The nanobody covers a largely helical surface of its target, the PRD domain protein EF_0829/AHA_3910 from Morganellaceae. Hydrophobic side chains lie there among polar and charged ones, and a loop with acidic residues runs alongside.

Target sequence: MVKNNLEPMEVTKELLLTISDRLKEIGSYTTNIQQQMMESHVKAMVLRAKTGELLPAVDKSLFTDISLESMQLAEQIINMLPGLAIEEAWLLSVHFEIARANS

Starting nanobody: QVQLQESGGGLVQPGGSLRLSCAASGSISNVFAVGWYRQTPGNQRELVATILFGLRPRYADSLKGRFTISRENAENTVYLQMNSLKPEDTAIYYCKYATWDESGGAVEYWGQGTQVTVSS

In silico complex, binder last:
Amino acid sequence: MVKNNLEPMEVTKELLLTISDRLKEIGSYTTNIQQQMMESHVKAMVLRAKTGELLPAVDKSLFTDISLESMQLAEQIINMLPGLAIEEAWLLSVHFEIARANS
Amino acid sequence: QVQLQESGGGLVQPGGSLRLSCAASGSISNVFAVGWYRQTPGNQRELVATILFGLRPRYADSLKGRFTISRENAENTVYLQMNSLKPEDTAIYYCKYATWDESGGAVEYWGQGTQVTVSS
């Protein structure tokens, strides 16, 4: 669990380093554009954890074919922040699944 | 602002084929998924096929092998090829795009729908 008193920028950097390490462990990588989109997503996710703002509803069926590996990584990352709904893991996992498809 | 329009529906005999298309108008960015859904009166929309960008297409189990989803990046168009049509495929077919918003959430865009009727 990331400390609740860290600034959003510092928390975002910590999460992105964790993601980078985990992707390297599974032989995956992001392209420049993919990385920019993922960083923007993680920044916004961190802010939602701080403010309590909720995500809009999302169609669960879009995520039925996300690999177990990508979903487990996403769950690990969201659990480093307090109070995030499971839908955060579904959306975050797309970034990891796309990275896996690069290799 | 994005508007989606389906075309290619109509009346077809059992065993026939149709190709549906879905064109997105305007500038669309940050799309991470496209899909086709269908709906009969009194029922919820059900998944037919999806593409998460970067992955192979996925289909509802009951439709595997008869339908093929594809995507044309240069035309901002997604297609559904429907072969070996059966009367139970009669429905309104909708396309959907899912895009990232600025906050890392999803915005879903639905088309207007196109009627497919398979008459025996």
């Amino acid at each position: 669990m990331v400390k609740n008193n860290l600034e959003p920028m510092e928390v975002t950097k910590e999460l992105l380093l964790t993601i980078s390490d985990r992707l390297k462990e599974i032989g995956s990588y992001t392209t420049n554009i993919q990385q920019q989109m993922m960083e923007s997503h993680v920044k916004a996710m961190v802010l939602r954890a701080k403010t309590g703002e909720l995500l809009p509803a999302v169609d669960k069926s879009l995520f039925t074919d996300i690999s177990l590996e990508s979903m487990q990584l996403a769950e690990q990352i969201i659990n480093m922040l307090p109070g995030l709904a499971i839908e955060e893991a579904w959306l975050l996992s797309v970034h990891f699944e796309i990275a896996r498809a690069n290799s | 602002q994005v508007q989606l329009q389906e075309s290619g529906g109509g009346l077809v005999q059992p065993g026939g084929s149709l190709r549906l298309s879905c064109a997105a108008s305007g500038s669309i960015s940050n799309v991470f998924a496209v899909g086709w859904y269908r709906q009969t009166p009194g029922n919820q929309r059900e998944l037919v096929a999806t593409i998460l960008f970067g992955l192979r297409p996925r289909y509802a189990d009951s439709l595997k092998g008869r339908f093929t989803i594809s995507r044309e990046n240069a035309e901002n168009t997604v297609y559904l090829q429907m072969n070996s049509l059966k009367p139970e495929d009669t429905a309104i077919y909708y396309c959907k795009y899912a895009t990232w918003d600025e906050s890392g959430g999803a915005v879903e865009y639905w088309g207007q729908g196109t009627q497919v009727t398979v008459s025996s």

Numbering is sequential along each chain, without an antibody scheme. All structures and effects on binding are computed by a predictive model, and none is measured. Every mutation is in the binder, and each mutant is compared with the parent, the best design up to that point.

## Positions 96 and 100

The first mutant changes lysine 96 to isoleucine and tryptophan 100 to tyrosine in CDR3. Lys96 forms a salt bridge with target Asp59, while Trp100 lies against target Met37, His41, Leu91, Val94 and His95. The pair is predicted to be neutral, and the parent stays. The mutant cannot be placed reliably, however, so this is weak evidence that either residue is dispensable.

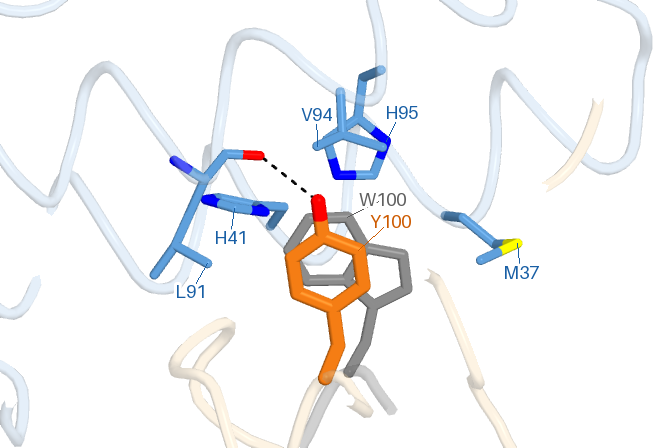
Tryptophan 100 (gray, as for all old side chains) to tyrosine (orange, new), with target Met37, His41, Leu91, Val94 and His95 (blue). Each close-up shows one of several predicted models, with close polar atoms joined by dashes; some don't hold up in repeat predictions, and the text doesn't count them.

## Position 54

Glycine 54 to proline replaces a CDR2 residue that only grazes target Ala101. The mutation is predicted to strengthen binding and is carried forward. Proline rests on target Ile98 and Ala101, probably adding nonpolar contact while stiffening the loop.

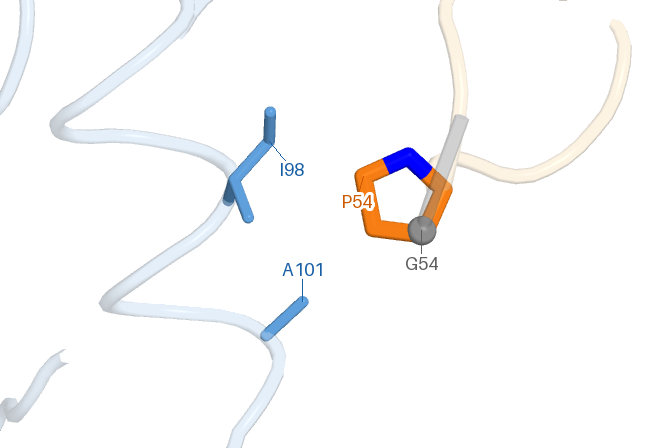
Glycine 54 to proline, with target Ile98 and Ala101.

## Positions 32 and 102

Phenylalanine 32 to tyrosine, in CDR1, accompanies glutamate 102 to arginine, in CDR3. Phe32 contacts target Phe63, and Glu102 brushes target Ser40. The predicted effect is neutral, so neither is kept. Tyr32 also reaches target Leu91 and Val94, and Arg102 makes a backbone hydrogen bond with Ser40, but lost contacts with target Asp65 and Arg48 may offset these gains.

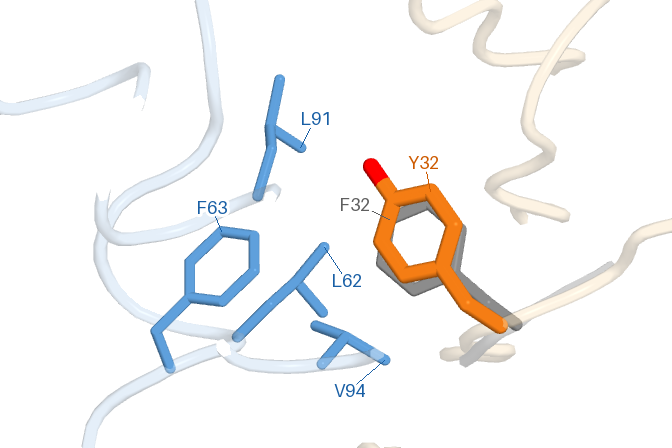
Phenylalanine 32 to tyrosine, with target Leu62, Phe63, Leu91 and Val94.

## Position 52

Leucine 52 to arginine alters a CDR2 side chain lying against target Ile66. It is predicted to be strongly deleterious and is discarded. No dependable pose emerges, plausibly because a long, charged side chain is costly to bury among hydrophobic neighbours.

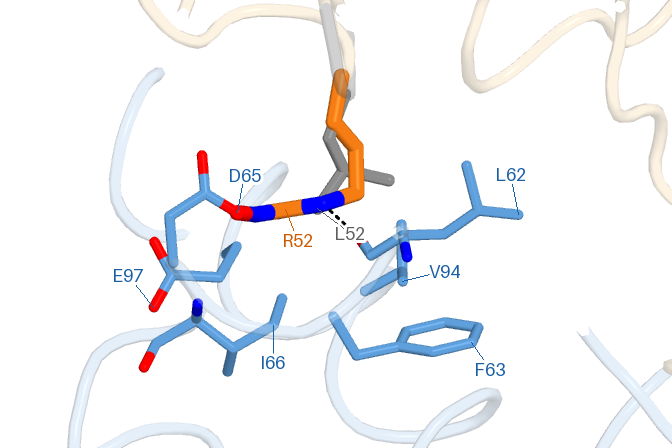
Leucine 52 to arginine, with target Leu62, Phe63, Ile66 and Val94.

## Positions 103 and 105

In CDR3, serine 103 to aspartate is paired with glycine 105 to asparagine. Ser103 has a backbone hydrogen bond with target Arg48, and Gly105 skims target Leu55 and Leu91. Far superior by the score, this mutant becomes the parent. Asn105 now hydrogen bonds to Arg48, Asp103 sits lightly by target Ser40 and Ala44, and packing on target Leu62 and Phe63 increases. The amide's bond may explain the gain, though neither mutation is tested alone.

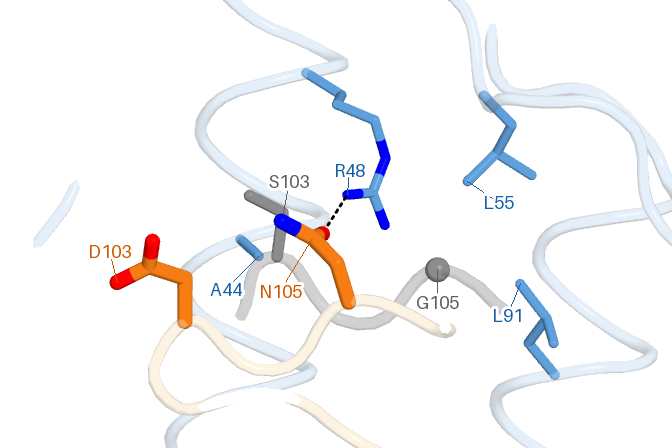
Serine 103 to aspartate and glycine 105 to asparagine, with target Ala44, Arg48, Leu55 and Leu91.

## Positions 53 and 105

Phenylalanine 53 to leucine changes a CDR2 residue just touching target Ile98, and asparagine 105 to serine changes the partner of target Arg48. Together they are predicted to weaken binding and are dropped. Leu53 finds no stable contact, and Ser105 settles against target Pro56. Serine may be too short for Arg48, and the restored backbone bond from binder position 103 apparently does not compensate.

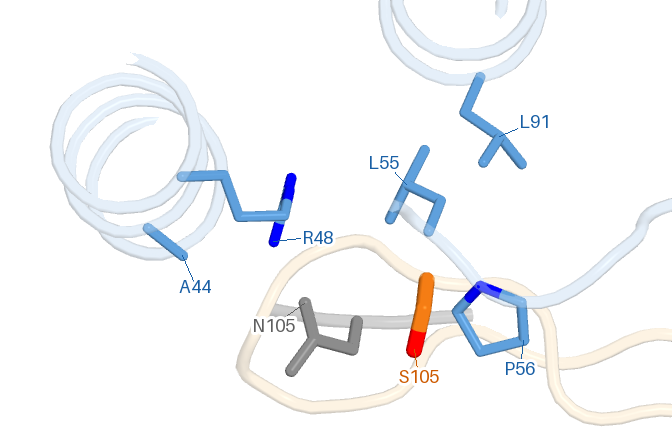
Asparagine 105 to serine, with target Arg48, Leu55 and Pro56.

## Positions 50 and 104

This mutant combines threonine 50 to serine with glycine 104 to alanine. Thr50, in CDR2, rests on target Leu62, while Gly104 passes close to target Ser40 and His41. The combination is predicted to be very harmful, and the parent stands. Ser50 loses Leu62, Ala104 presses on His41, and binder Trp100 leaves target Met37. Either the methyl group removed or the one added could be responsible.

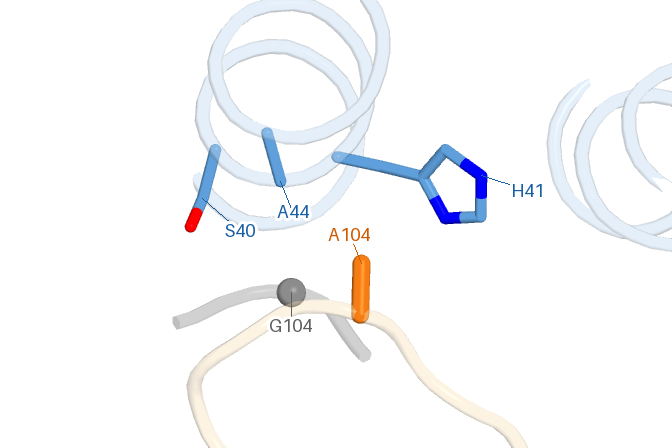
Glycine 104 to alanine, with target Ser40, His41 and Ala44.

## Positions 53, 54 and 100

Phenylalanine 53 to leucine returns, with proline 54 to serine and tryptophan 100 to glutamate. Phe53 grazes target Ile98, Pro54 covers target Glu97, Ile98 and Ala101, and Trp100 spans five target residues around His41. The mutant is far inferior by the score and is set aside. Leu53 gains packing and Glu100 hydrogen bonds to target His41 and His95, but Ser54 disengages. These gains probably cannot replace the surface that the proline and tryptophan rings cover.

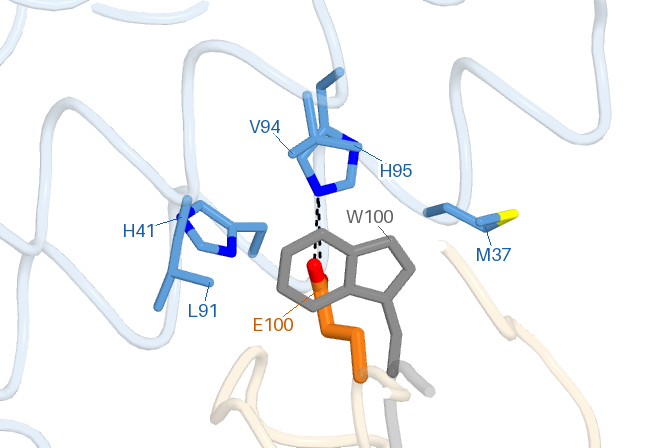
Tryptophan 100 to glutamate, with target Met37, His41, Leu91, Val94 and His95.

## Positions 32, 102 and 103

Phenylalanine 32 to alanine joins glutamate 102 to leucine and aspartate 103 to asparagine. Phe32 lies on target Phe63 and Val94, while both acids graze target Ser40. Binding is predicted to weaken greatly, so the parent is retained. Without a reliable pose the cause is uncertain, although alanine could leave a hydrophobic gap.

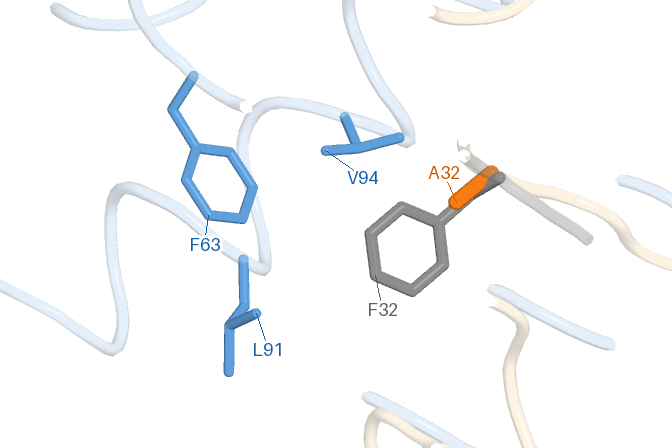
Phenylalanine 32 to alanine, with target Phe63, Leu91 and Val94.

## Positions 32, 55 and 108

Here the mutations are phenylalanine 32 to methionine, leucine 55 to histidine and glutamate 108 to lysine. Phe32 contacts target Phe63 and Val94, binder Leu55 contacts target Asp65 and Ile66, and Glu108 sits near the like charge of target Asp59. The set is predicted to be highly deleterious and is rejected. The pose is again uncertain, leaving no contacts to explain the loss.

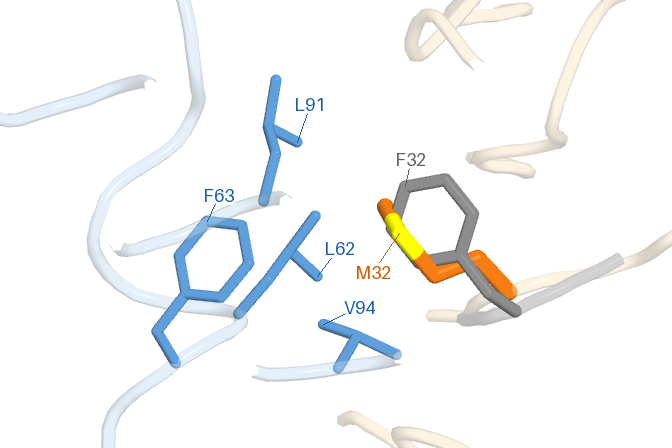
Phenylalanine 32 to methionine, with target Leu62, Phe63, Leu91 and Val94.

## Positions 104 and 105

Glycine 104 to serine and asparagine 105 to serine alter neighbours that respectively skim target Ser40 and His41 and bond to target Arg48. The result is much inferior by the score, and neither is kept. Ser104 meets His41, Ser105 again trades Arg48 for target Pro56, and packing on target Leu62 and Phe63 declines. As with alanine, a side chain at 104 may displace the loop, although both cases include a second mutation.

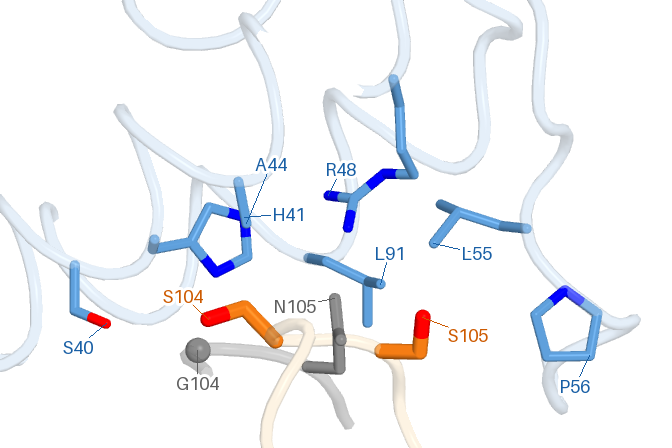
Glycine 104 to serine and asparagine 105 to serine, with target Ser40, His41, Arg48 and Pro56.

## Positions 32, 98 and 108

Phenylalanine 32 to isoleucine comes with alanine 98 to leucine and glutamate 108 to asparagine. Phe32 touches target Phe63 and Val94, Ala98 in CDR3 grazes target Leu62, and Glu108 lies near target Asp59. The trio is predicted to be beneficial and forms the new parent. Ile32 keeps Val94, Leu98 lightly touches target Leu62, Phe63 and Leu91, and Asn108 hydrogen bonds to the backbone of target Ala57. Relieved charge repulsion may contribute, and the gain comes despite binder Lys96 losing its salt bridge.

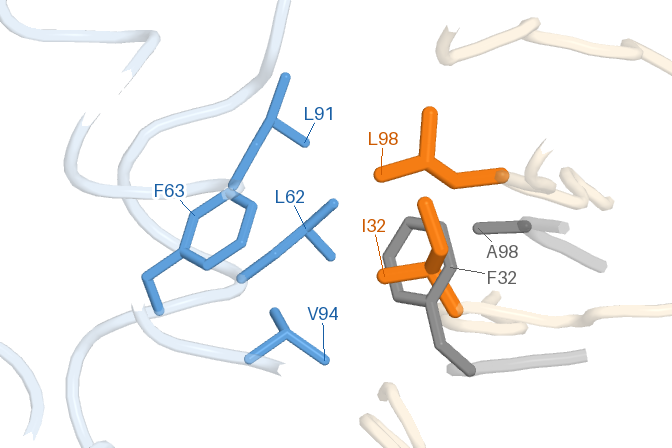
Phenylalanine 32 to isoleucine and alanine 98 to leucine, with target Leu62, Phe63, Leu91 and Val94.

## Positions 58 and 108

Arginine 58 to aspartate is combined with asparagine 108 to glycine. Arg58, in CDR2, lies on target Thr64 and forms a salt bridge with target Asp65, while Asn108 bonds to target Ala57. A large weakening of binding is predicted, and the parent remains. Neither replacement holds a contact. Aspartate is probably repelled by Asp65, and glycine has no side chain to offer Ala57.

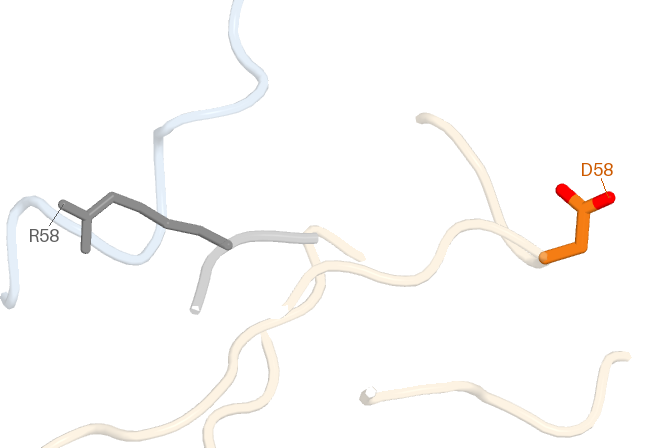
Arginine 58 to aspartate, with the old binder laid onto the new pose and no target residue close enough to draw.

## Positions 50, 100 and 106

This mutant carries threonine 50 to asparagine, tryptophan 100 to asparagine and alanine 106 to serine. Thr50 contacts target Leu62, Trp100 covers target Met37, His41, Leu91 and His95, and Ala106 in CDR3 touches Leu91. The changes are predicted to be very harmful and are abandoned. Asn50 and Ser106 keep their partners, but Asn100 holds only a hydrogen bond to His95, suggesting again that a small polar group cannot replace the broad ring.

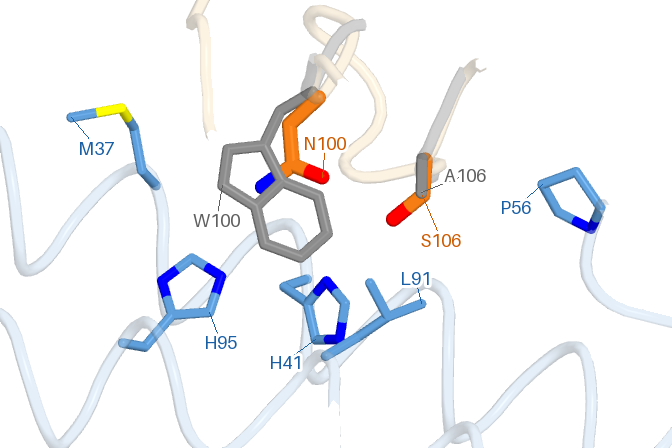
Tryptophan 100 to asparagine and alanine 106 to serine, with target Met37, His41, Leu91 and His95.

## Position 102

Glutamate 102 to serine affects a residue with no lasting target contact in this parent. It is predicted to be harmless but brings no gain, and is not adopted. Serine also stays clear of the target, which likely explains the tolerance.

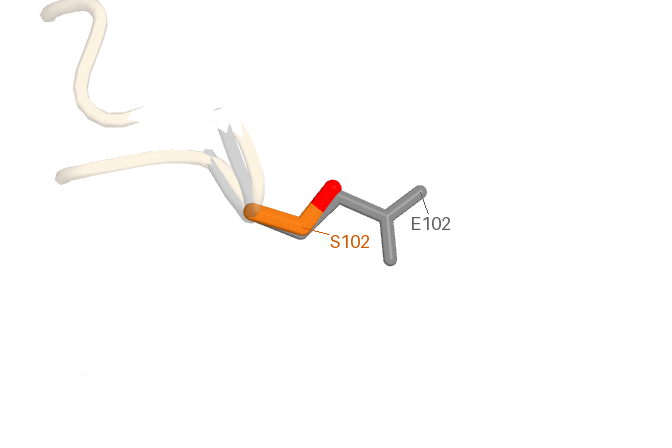
Glutamate 102 to serine, with no target residue close enough to draw.

## Positions 54 and 106

Proline 54 to glycine is paired with alanine 106 to proline. Pro54 covers target Glu97, Ile98 and Ala101, and Ala106 touches target Leu91. The mutant is inferior by the score and is not kept. Pro106 adds target Leu55 and Pro56, but Gly54 loses all three partners. Given the earlier gain from Pro54 alone, its removal is the likelier cause.

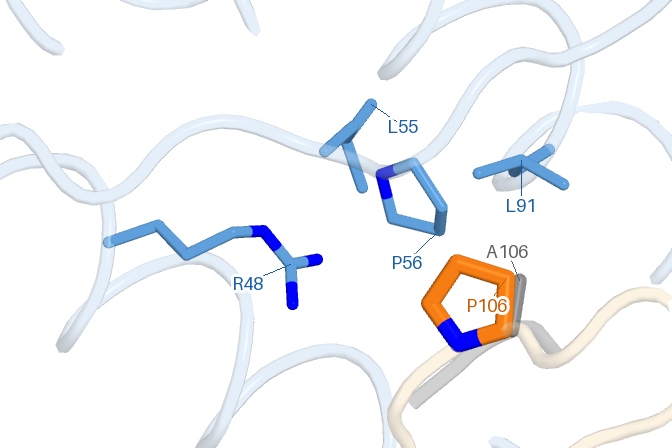
Alanine 106 to proline, with target Leu55, Pro56 and Leu91.

## The final design

The best design carries Ile32, Pro54, Leu98, Asp103, Asn105 and Asn108. It is far superior to the start by the score, and its interface is predicted with confidence.

Final sequence: QVQLQESGGGLVQPGGSLRLSCAASGSISNVIAVGWYRQTPGNQRELVATILFPLRPRYADSLKGRFTISRENAENTVYLQMNSLKPEDTAIYYCKYLTWDEDGNAVNYWGQGTQVTVSS

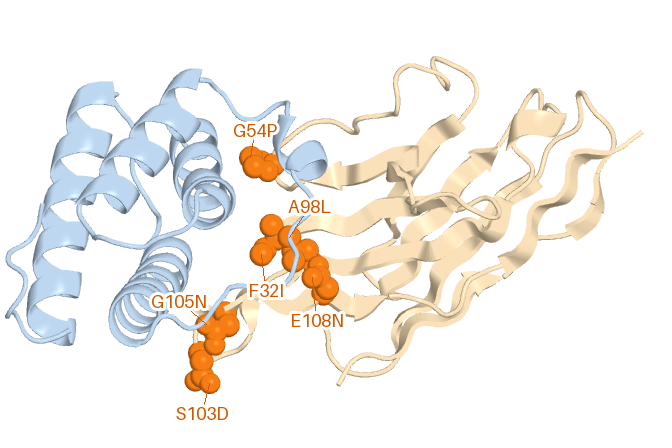
The final complex, with the target pale blue, the binder pale orange and side chains that differ from the start as orange spheres.

The predictions favor nonpolar cover at the centre of this site: binder Trp100 over target Met37, His41, Leu91 and His95, Leu52 and Thr50 at target Leu62, and a sizeable hydrophobic residue at 32 against target Val94. Pro54 extends this cover to target Ile98 and Ala101 and is the only gain traced to a single mutation. Around the edge, they favor matched polar partners: binder Arg58 for target Asp65, Asn105 for target Arg48, and Asn108 for the backbone of target Ala57. Binder position 102 appears tolerant.

The predictions argue against arginine at binder position 52 and, on evidence from combined mutations, against small polar residues at 100, an acid at 58, serine at 105 and replacement of Gly104 or Pro54.